# Exploring a nanobody's interface with a MerR family protein

Target, a MerR HTH family regulatory protein from Bacteroidota: MDTSKNISVAQCCTYYKIETTFVQSLNDYGLITLTQTEEEYFIDYDQLADLERFVHLHYDMDINLEGIEAITHLLNRVHDLQHEVKQLRRELGHGK

Starting nanobody: EVQLVESGGGLVQAGGSLRLSCVASGIDIDDAALAWYRQPPGNERDWVATILLEVTFYADSVKGRFTVSRDNAKNTLYLQMNSLEPEDTATYYCWDLMEKIWGQGTLVTVSS

Here is the predicted structure of the unmutated complex.
């Protein structure tokens, strides 16, 4: 028995008022990982905050899946660069 | 401590203006994705506006009346609300999409 907390895709779609096909597409793009038990698909609870971001981008802002993938990639890239800048500034503070 | 703190809410007459602030502490607000939401009394939370990097997006109900801006030097996100209507009455929240955190909210009441 899996001890991880999760929610079925069907319940998730009802709660967020979204389409099952959208969640499947997120999985196809690798943005969300689904697990299957007995012919039903599930999402781990630790992914729900990411799902909320994708729901916002798609249903509030009318961005398609290709756009969400590109935006997610670019935002992660910006985050990584900001981390690198902070690291370099710390090294300059030690570089005397 | 990481948190977002909204302020600037209050009572205002219809047709008036307010500027809301969302001050970040414990993180840099120069992150790439920030949003404003609002929750009218007794209703669900509604999207107001989002800024992705330098590009701004608005819900149809606020276009032309509300403006989002960011001042990275002050670690602050702003919402300038003009031509306020009673329907704009709500608690306003800011949200950092990348850090996945919400503020505690600031109440705006627009009287007729």
């Amino acid at each position: 028995m899996d001890t991880s907390k999760n929610i079925s895709v069907a319940q998730c779609c009802t709660y967020y008022k979204i389409e099952t096909t959208f969640v499947q597409s997120l999985n196809d793009y690798g943005l969300i990982t689904l697990t299957q038990t007995e012919e039903e698909y599930f999402i781990d609870y630790d992914q729900l905050a990411d799902l909320e971001r994708f729901v916002h981008l798609h249903y509030d802002m009318d961005i398609n899946l290709e756009g969400i993938e590109a935006i997610t990639h670019l935002l992660n890239r910006v985050h990584d660069l900001q981390h690198e800048v902070k690291q370099l500034r710390r090294e300059l503070g030690h570089g005397k | 401590e990481v948190q977002l703190v909204e302020s600037g809410g209050g009572l205002v007459q219809a047709g008036g203006s307010l500027r809301l602030s969302c001050v970040a502490s414990g993180i840099d607000i120069d992150d790439a994705a920030l949003a404003w939401y609002r929750q009218p009394p007794g209703n669900e939370r509604d999207w107001v506006a989002t800024i992705l990097l330098e590009v701004t997006f608005y819900a149809d109900s606020v276009k032309g009346r509300f403006t989002v801006s960011r001042d990275n030097a002050k670690n602050t996100l702003y919402l300038q609300m003009n031509s306020l209507e009673p329907e704009d009455t709500a608690t306003y929240y800011c949200w950092d999409l990348m850090e996945k955190i919400w503020g505690q909210g600031t109440l705006v009441t627009v009287s007729s």

The site is mostly helical, with target Met61 and Leu75 offering nonpolar surface alongside polar Arg53, His56 and Asp60. All structures and binding outcomes here are computed, and none has been measured. Numbering runs sequentially along each chain, without an antibody scheme. Each mutant is built from and compared with the template, the best nanobody so far.

## The CDR loops and the target's helices

Does D28E/L52R/E99M weaken binding, given that binder Asp28 forms a salt bridge with target Lys86, Leu52 rests on target Met61 and Glu99 grazes target His79? Yes, predicted binding is far weaker. No reliable pose emerges, so contacts cannot explain the loss, though arginine may be ill suited to nonpolar surroundings.

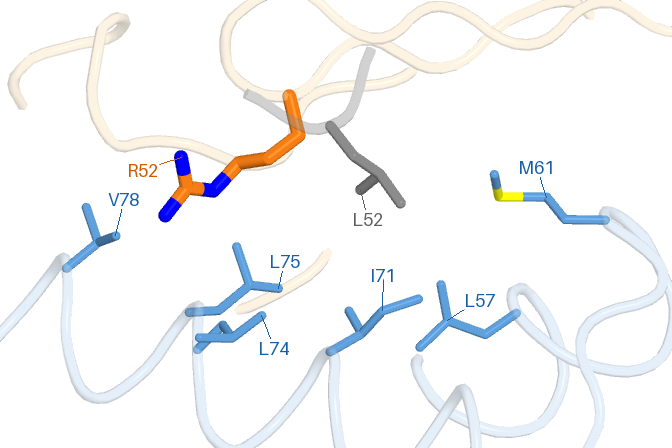
L52R laid onto the template's pose near target Met61, Ile71 and Leu75, with the old side chain gray, the new one orange and target residues blue. Dashes in these pictures mark polar contacts in a single prediction; the text goes by what most predictions agree on, which may be fewer bonds.

Which way does binding move with L53F/M98Y, where binder Leu53 brushes target Val78 and Met98 lies against target Leu75? It is predicted to stay about level. Phe53 covers target Leu75 and Val78, and Tyr98 spans target Leu75, Asn76 and His79. The loss of CDR1's bonds to target Gln82 and Lys86 may offset these gains.

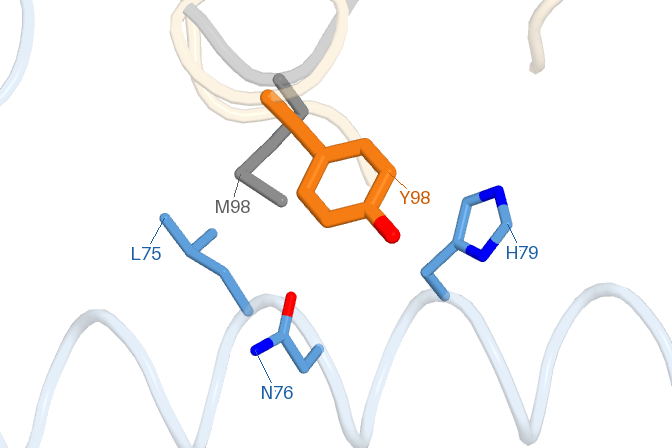
M98Y beside target Leu75, Asn76 and His79.

Binder Asp30 has a backbone hydrogen bond with target Gln82, Ala32 touches target Leu75, and Thr50 bonds to target His56 while touching Met61. Is it true that D30G/A32V/T50V makes a weaker binder? True, and by a wide computed margin, with no dependable pose. Valine lacks threonine's hydrogen-bonding hydroxyl, but any of the swaps could be responsible.

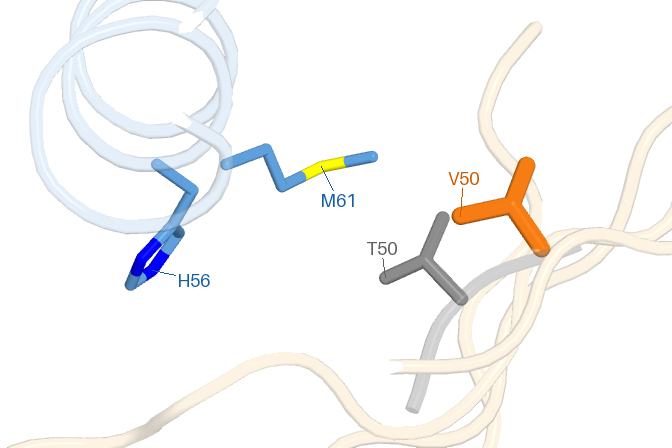
T50V beside target His56 and Met61.

Is binding better or worse with D28W/K100W, which replaces the salt-bridge partners of target Lys86 and Asp50, including a lysine near target Ala49 and positively charged Arg53? Neither, the prediction suggests. Trp28 lies along target Gln82, Lys86 and Arg89, while Trp100 meets target Ala49 and hydrogen-bonds to Glu52. Added packing may simply repay the lost salt bridges.

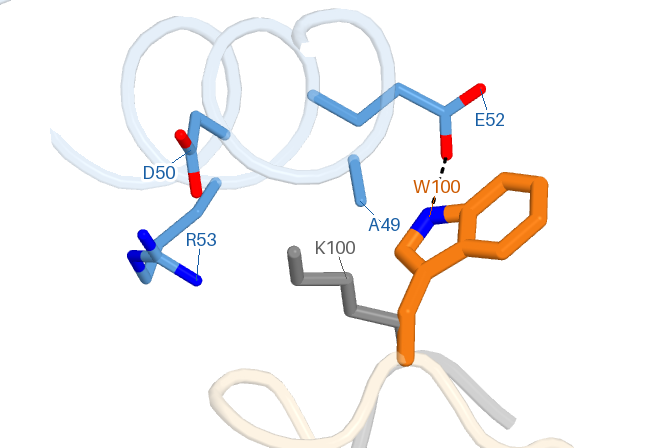
K100W among target Ala49, Asp50, Glu52 and Arg53.

Binder Leu53 grazes target Val78, Phe57 rests on target Met61, and Leu97 contacts target Arg53 and His56, with a backbone hydrogen bond to the former. Does L53F/F57L/L97I bind more poorly? Yes, predicted binding falls. Phe53 reaches target Leu75 and Leu57 still meets target Met61, but Ile97 keeps only its packing against target Arg53. Isoleucine's branch near the backbone may fit poorly, although its effect is not isolated.

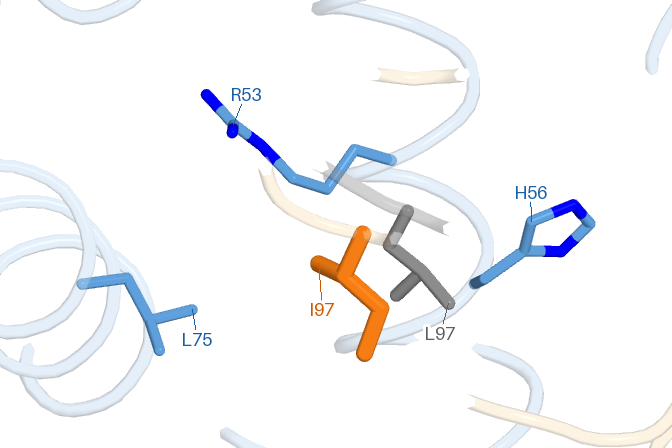
L97I with target Arg53, His56 and Leu75.

In which direction does D30G/L97D take binding, when the original residues have backbone bonds with target Gln82 and Arg53 respectively? Steeply downward in the prediction, leaving the pose uncertain. Aspartate might seem a good partner for arginine, but it may not make up for leucine's nonpolar packing. Glycine could also loosen CDR1.

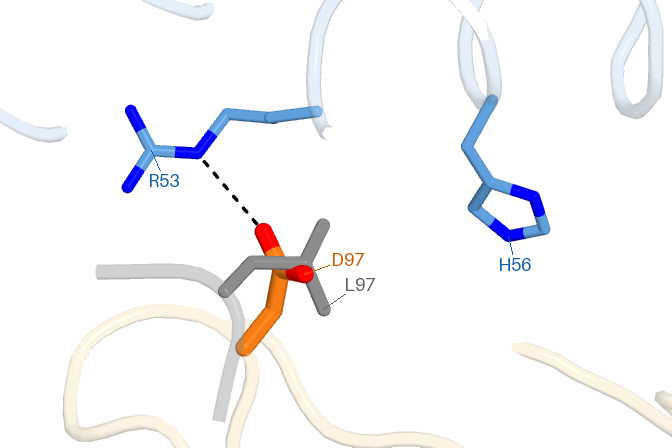
L97D beside target Arg53 and His56.

True or false: F57V/L97M/M98K weakens binding by replacing the side chains on target Met61, Arg53, His56 and Leu75? True, the expected loss is large. Without a trustworthy pose the cause is unclear, though placing a charge near target Leu75 is a plausible cost.

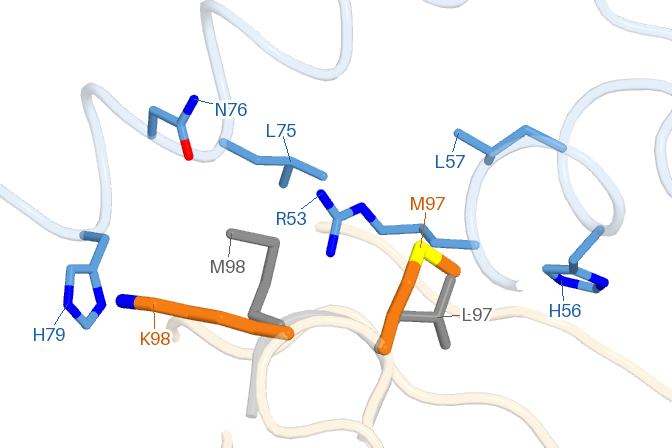
L97M and M98K laid onto the template's pose near target Arg53, His56 and Leu75.

Does A32S/K100M help or hurt, given that binder Ala32 touches target Leu75 and Lys100 pairs with target Asp50? Neither, as computed binding hardly changes. Ser32 has no lasting contact, and Met100 settles against target Ala49 and Glu52. Relief from repulsion by target Arg53 may balance the lost contacts.

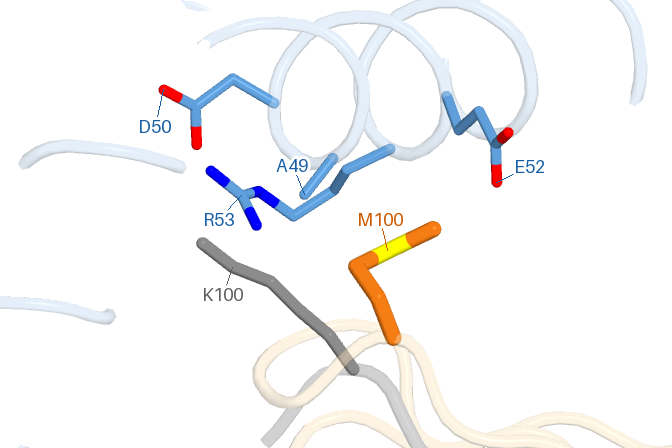
K100M with target Ala49, Asp50, Glu52 and Arg53.

Is D30R/F57W/L97F a poorer binder, with new residues replacing those that meet target Gln82, Met61, Arg53 and His56? Yes, it is predicted to be. Arg30 finds no stable partner, Trp57 stays on target Met61, and Phe97 holds target Arg53 but loses His56. The larger rings may fit less well, and the salt bridge to target Lys86 also disappears.

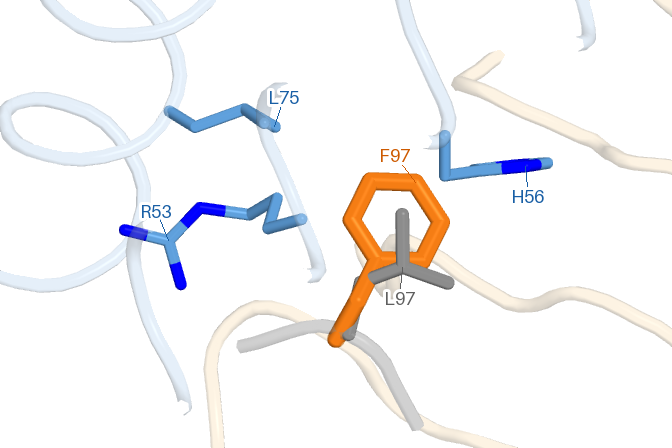
L97F near target Arg53, His56 and Leu75.

Where does binding go with D30N/L97F, which alters the partners of target Gln82, Arg53 and His56 but leaves binder Phe57 alone? Predicted binding goes down. The pose is too uncertain to explain why, and the swaps' effects cannot be separated.

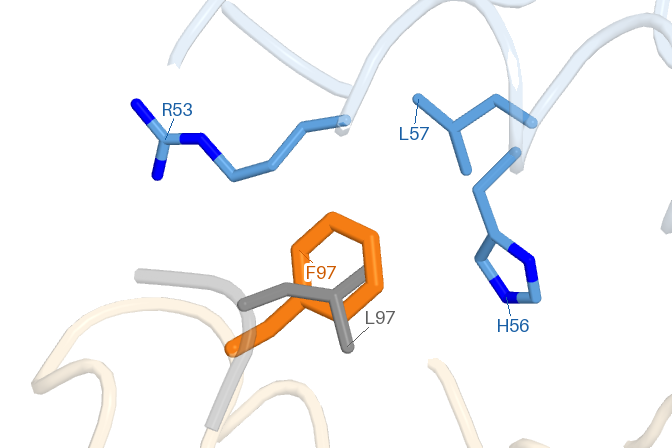
L97F near target Arg53, His56 and Leu57.

## CDR3 and the surface from target Ala49 to Gln82

Is it true that L53F/M98Y/K100G weakens binding, when it replaces a light touch on target Val78, packing on Leu75 and the salt bridge to Asp50? No, predicted binding strengthens, and this mutant replaces the starting nanobody as the template. Phe53 covers target Leu75 and Val78. Tyr98 lies across target Leu75, Asn76 and His79, hydrogen-bonds to Asn76 and gains a backbone bond with Arg53. Gly100 only skims target Ala49.

Since L53F/M98Y alone is about neutral, K100G makes the difference in this setting. The mutants carrying Trp100 or Met100 also remove the charge without a gain, so glycine's small size or flexibility may be what lets CDR3 settle.

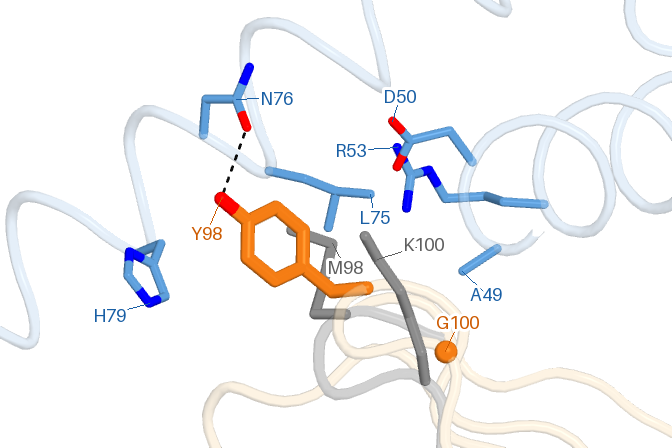
M98Y and K100G with target Ala49, Asp50, Arg53, Leu75, Asn76 and His79.

Is binding worse or better with A35K/E99Q, at positions that only brush target His56 and His79? Much worse, by prediction, and no convincing pose forms. A long, charged lysine may not fit where alanine sits, but that remains a guess.

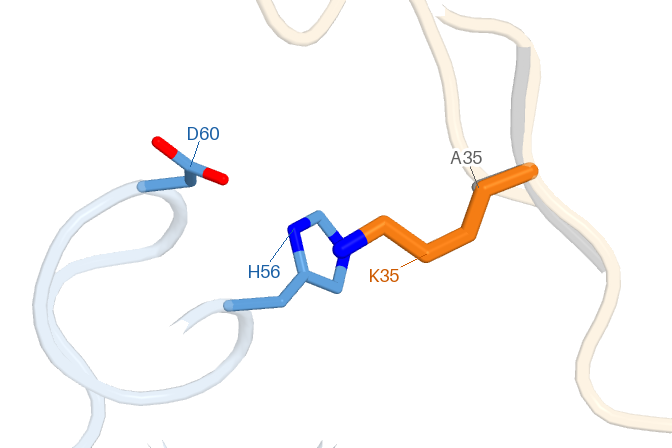
A35K laid onto the template's pose beside target His56 and Asp60.

Binder Ile29 has no regular contact, Asp31 hydrogen-bonds to target Gln82, and Tyr98 bonds to target Arg53 and Asn76. Does I29V/D31N/Y98I bind less well? Yes, modelled binding declines. Val29 remains unengaged, and Asn31 has a backbone bond with target Gln82. Ile98 touches target Leu75, Val78 and His79 but loses tyrosine's hydrogen bonds, which probably contributes.

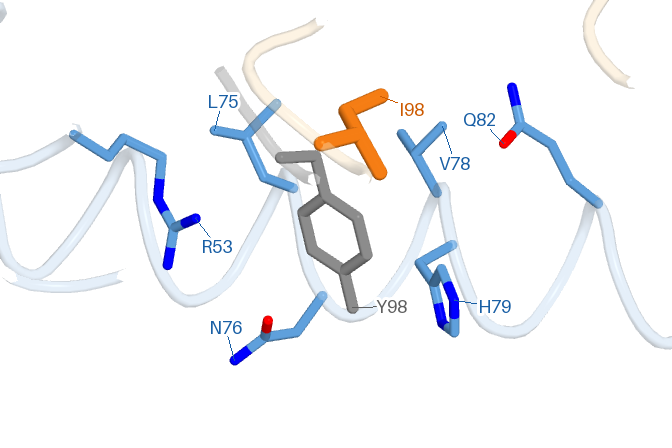
Y98I among target Arg53, Leu75, Asn76, Val78 and His79.

Which way does F57I/L97V/Y98S shift binding, given that the old residues cover target Met61, Arg53 and the patch around Leu75? Sharply downward, in the computed result. Ile57 and Val97 keep their partners, while Ser98 retains only the backbone bond with target Arg53. Uncovering target Leu75, Asn76 and His79 is a likely part of the cost.

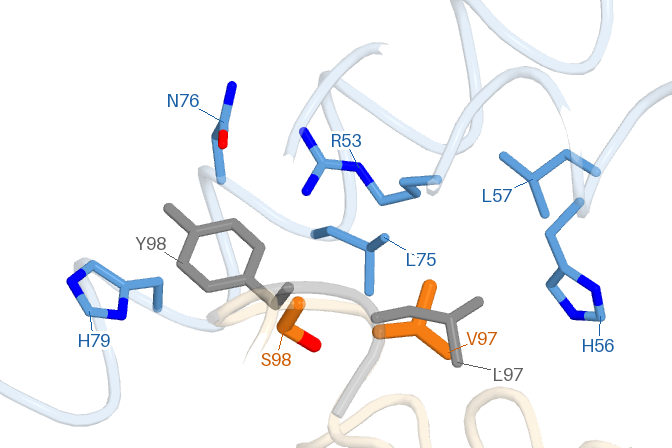
Y98S and L97V with target Arg53, His56, Leu75, Asn76 and His79.

## CDR2 and the neighboring loops

Binder Asp31 bonds to target Gln82, whereas Glu54 has no consistent partner. Is it true that D31F/E54G makes a weaker binder? No, it is predicted to bind more strongly and becomes the template. Phe31 merely grazes target Val78 and Gln82, and Gly54 stays unengaged. However, binder Leu52 now reaches target Ile71, and Phe53 trades target Val78 for Ile71 and Leu74. The gain may come from CDR2 reseating on this nonpolar patch, though neither swap can be credited alone.

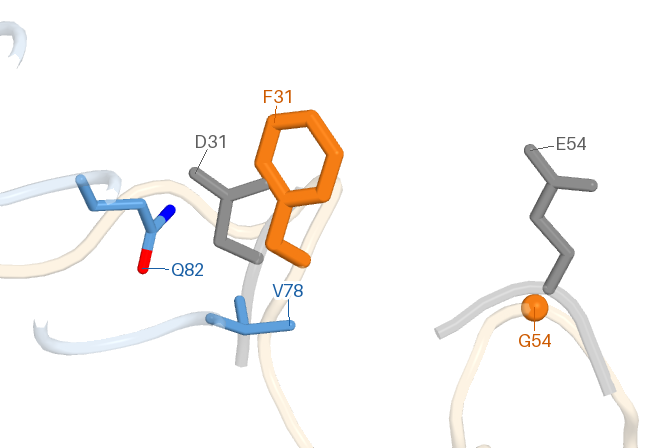
D31F and E54G with target Val78 and Gln82.

Is F53Y/G100L better or worse, where binder Phe53 sits on target Ile71, Leu74 and Leu75, and Gly100 skims target Ala49? Predicted binding is far worse. Tyr53 contacts target Leu75 and Val78, leaving Ile71 and Leu74, while Leu100 presses against target Ala49, Asp50 and Arg53. The hydroxyl may be unwelcome in the nonpolar patch, and leucine may undo glycine's benefit.

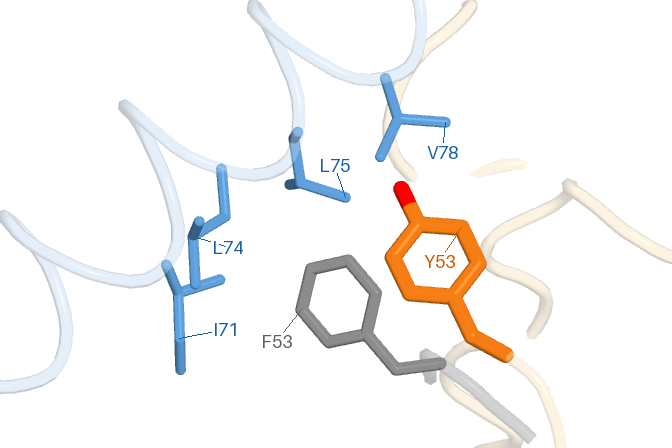
F53Y among target Ile71, Leu74, Leu75 and Val78.

Binder Phe57 touches target Met61, Trp95 spans target Glu52, Arg53 and His56, and Tyr98 bonds to target Asn76. Where does F57M/W95Y/Y98F take binding? A long way down, the prediction indicates. Met57 retains its contact, but Tyr95 scarcely reaches target Glu52 and Arg53, and Phe98 packs as before without the bond to target Asn76. Both the smaller ring and the missing hydroxyl could matter.

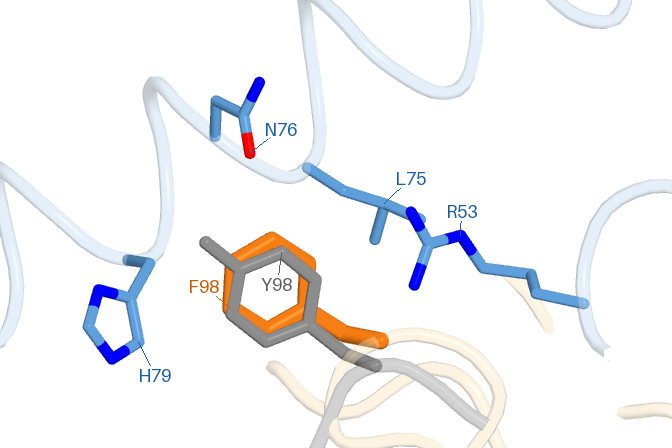
Y98F beside target Arg53, Leu75, Asn76 and His79.

Binder Asp28 brushes target Gln82, Thr50 bonds to target His56 and touches Met61, and Leu52 rests on target Ile71. Does D28H/T50S/L52Y bind more poorly? Yes, expected binding drops. His28 holds no contact and Ser50 only grazes target His56, while Tyr52 takes over threonine's contacts. Binder Phe53 loses target Ile71 and Leu74, suggesting that CDR2 slips off that patch.

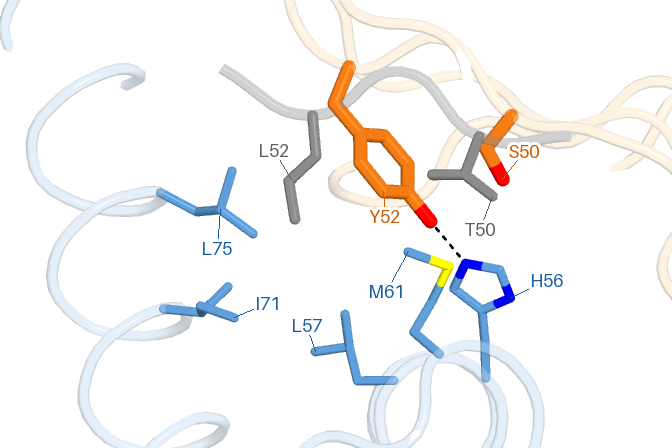
L52Y and T50S with target His56, Met61 and Ile71.

## The whole interface

The best design carries D31F, L53F, E54G, M98Y and K100G, and is predicted to bind far better than the starting nanobody.

Final sequence: EVQLVESGGGLVQAGGSLRLSCVASGIDIDFAALAWYRQPPGNERDWVATILFGVTFYADSVKGRFTVSRDNAKNTLYLQMNSLEPEDTATYYCWDLYEGIWGQGTLVTVSS

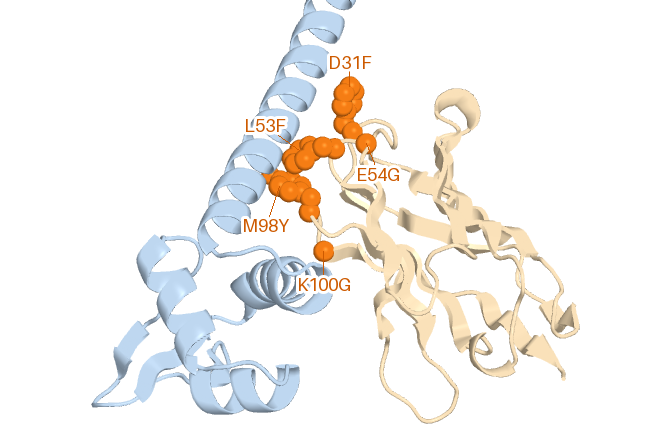
The final complex, with the target pale blue, the binder pale orange and side chains that differ from the start as orange spheres.

What does this target want from a binder? The predictions favor nonpolar Leu52 and Phe53 on the patch formed by target Ile71, Leu74 and Leu75. They also favor Tyr98, whose ring covers target Leu75 and His79 and whose hydroxyl can bond to Asn76. Glycine suits binder position 100 in this setting, and Phe31 with Gly54 helps as a pair, apparently indirectly.

Around target His56, Asp60 and Met61, the favored design keeps hydrogen-bonding Tyr37 and Thr50 and aromatic Trp47 and Phe57. Binder Trp95 and Leu97 supply nonpolar bulk against target Arg53, and Glu44 pairs with target Lys17. Binder positions 37, 44 and 47 are untested.

The predictions disfavor mutants that add charge at binder positions 35, 52, 97 or 98, put tyrosine at 52 or 53, shrink Trp95 or Tyr98, or replace Asp30, Thr50, Phe57 or Leu97. Those swaps all come in combinations, so each is a caution rather than a rule.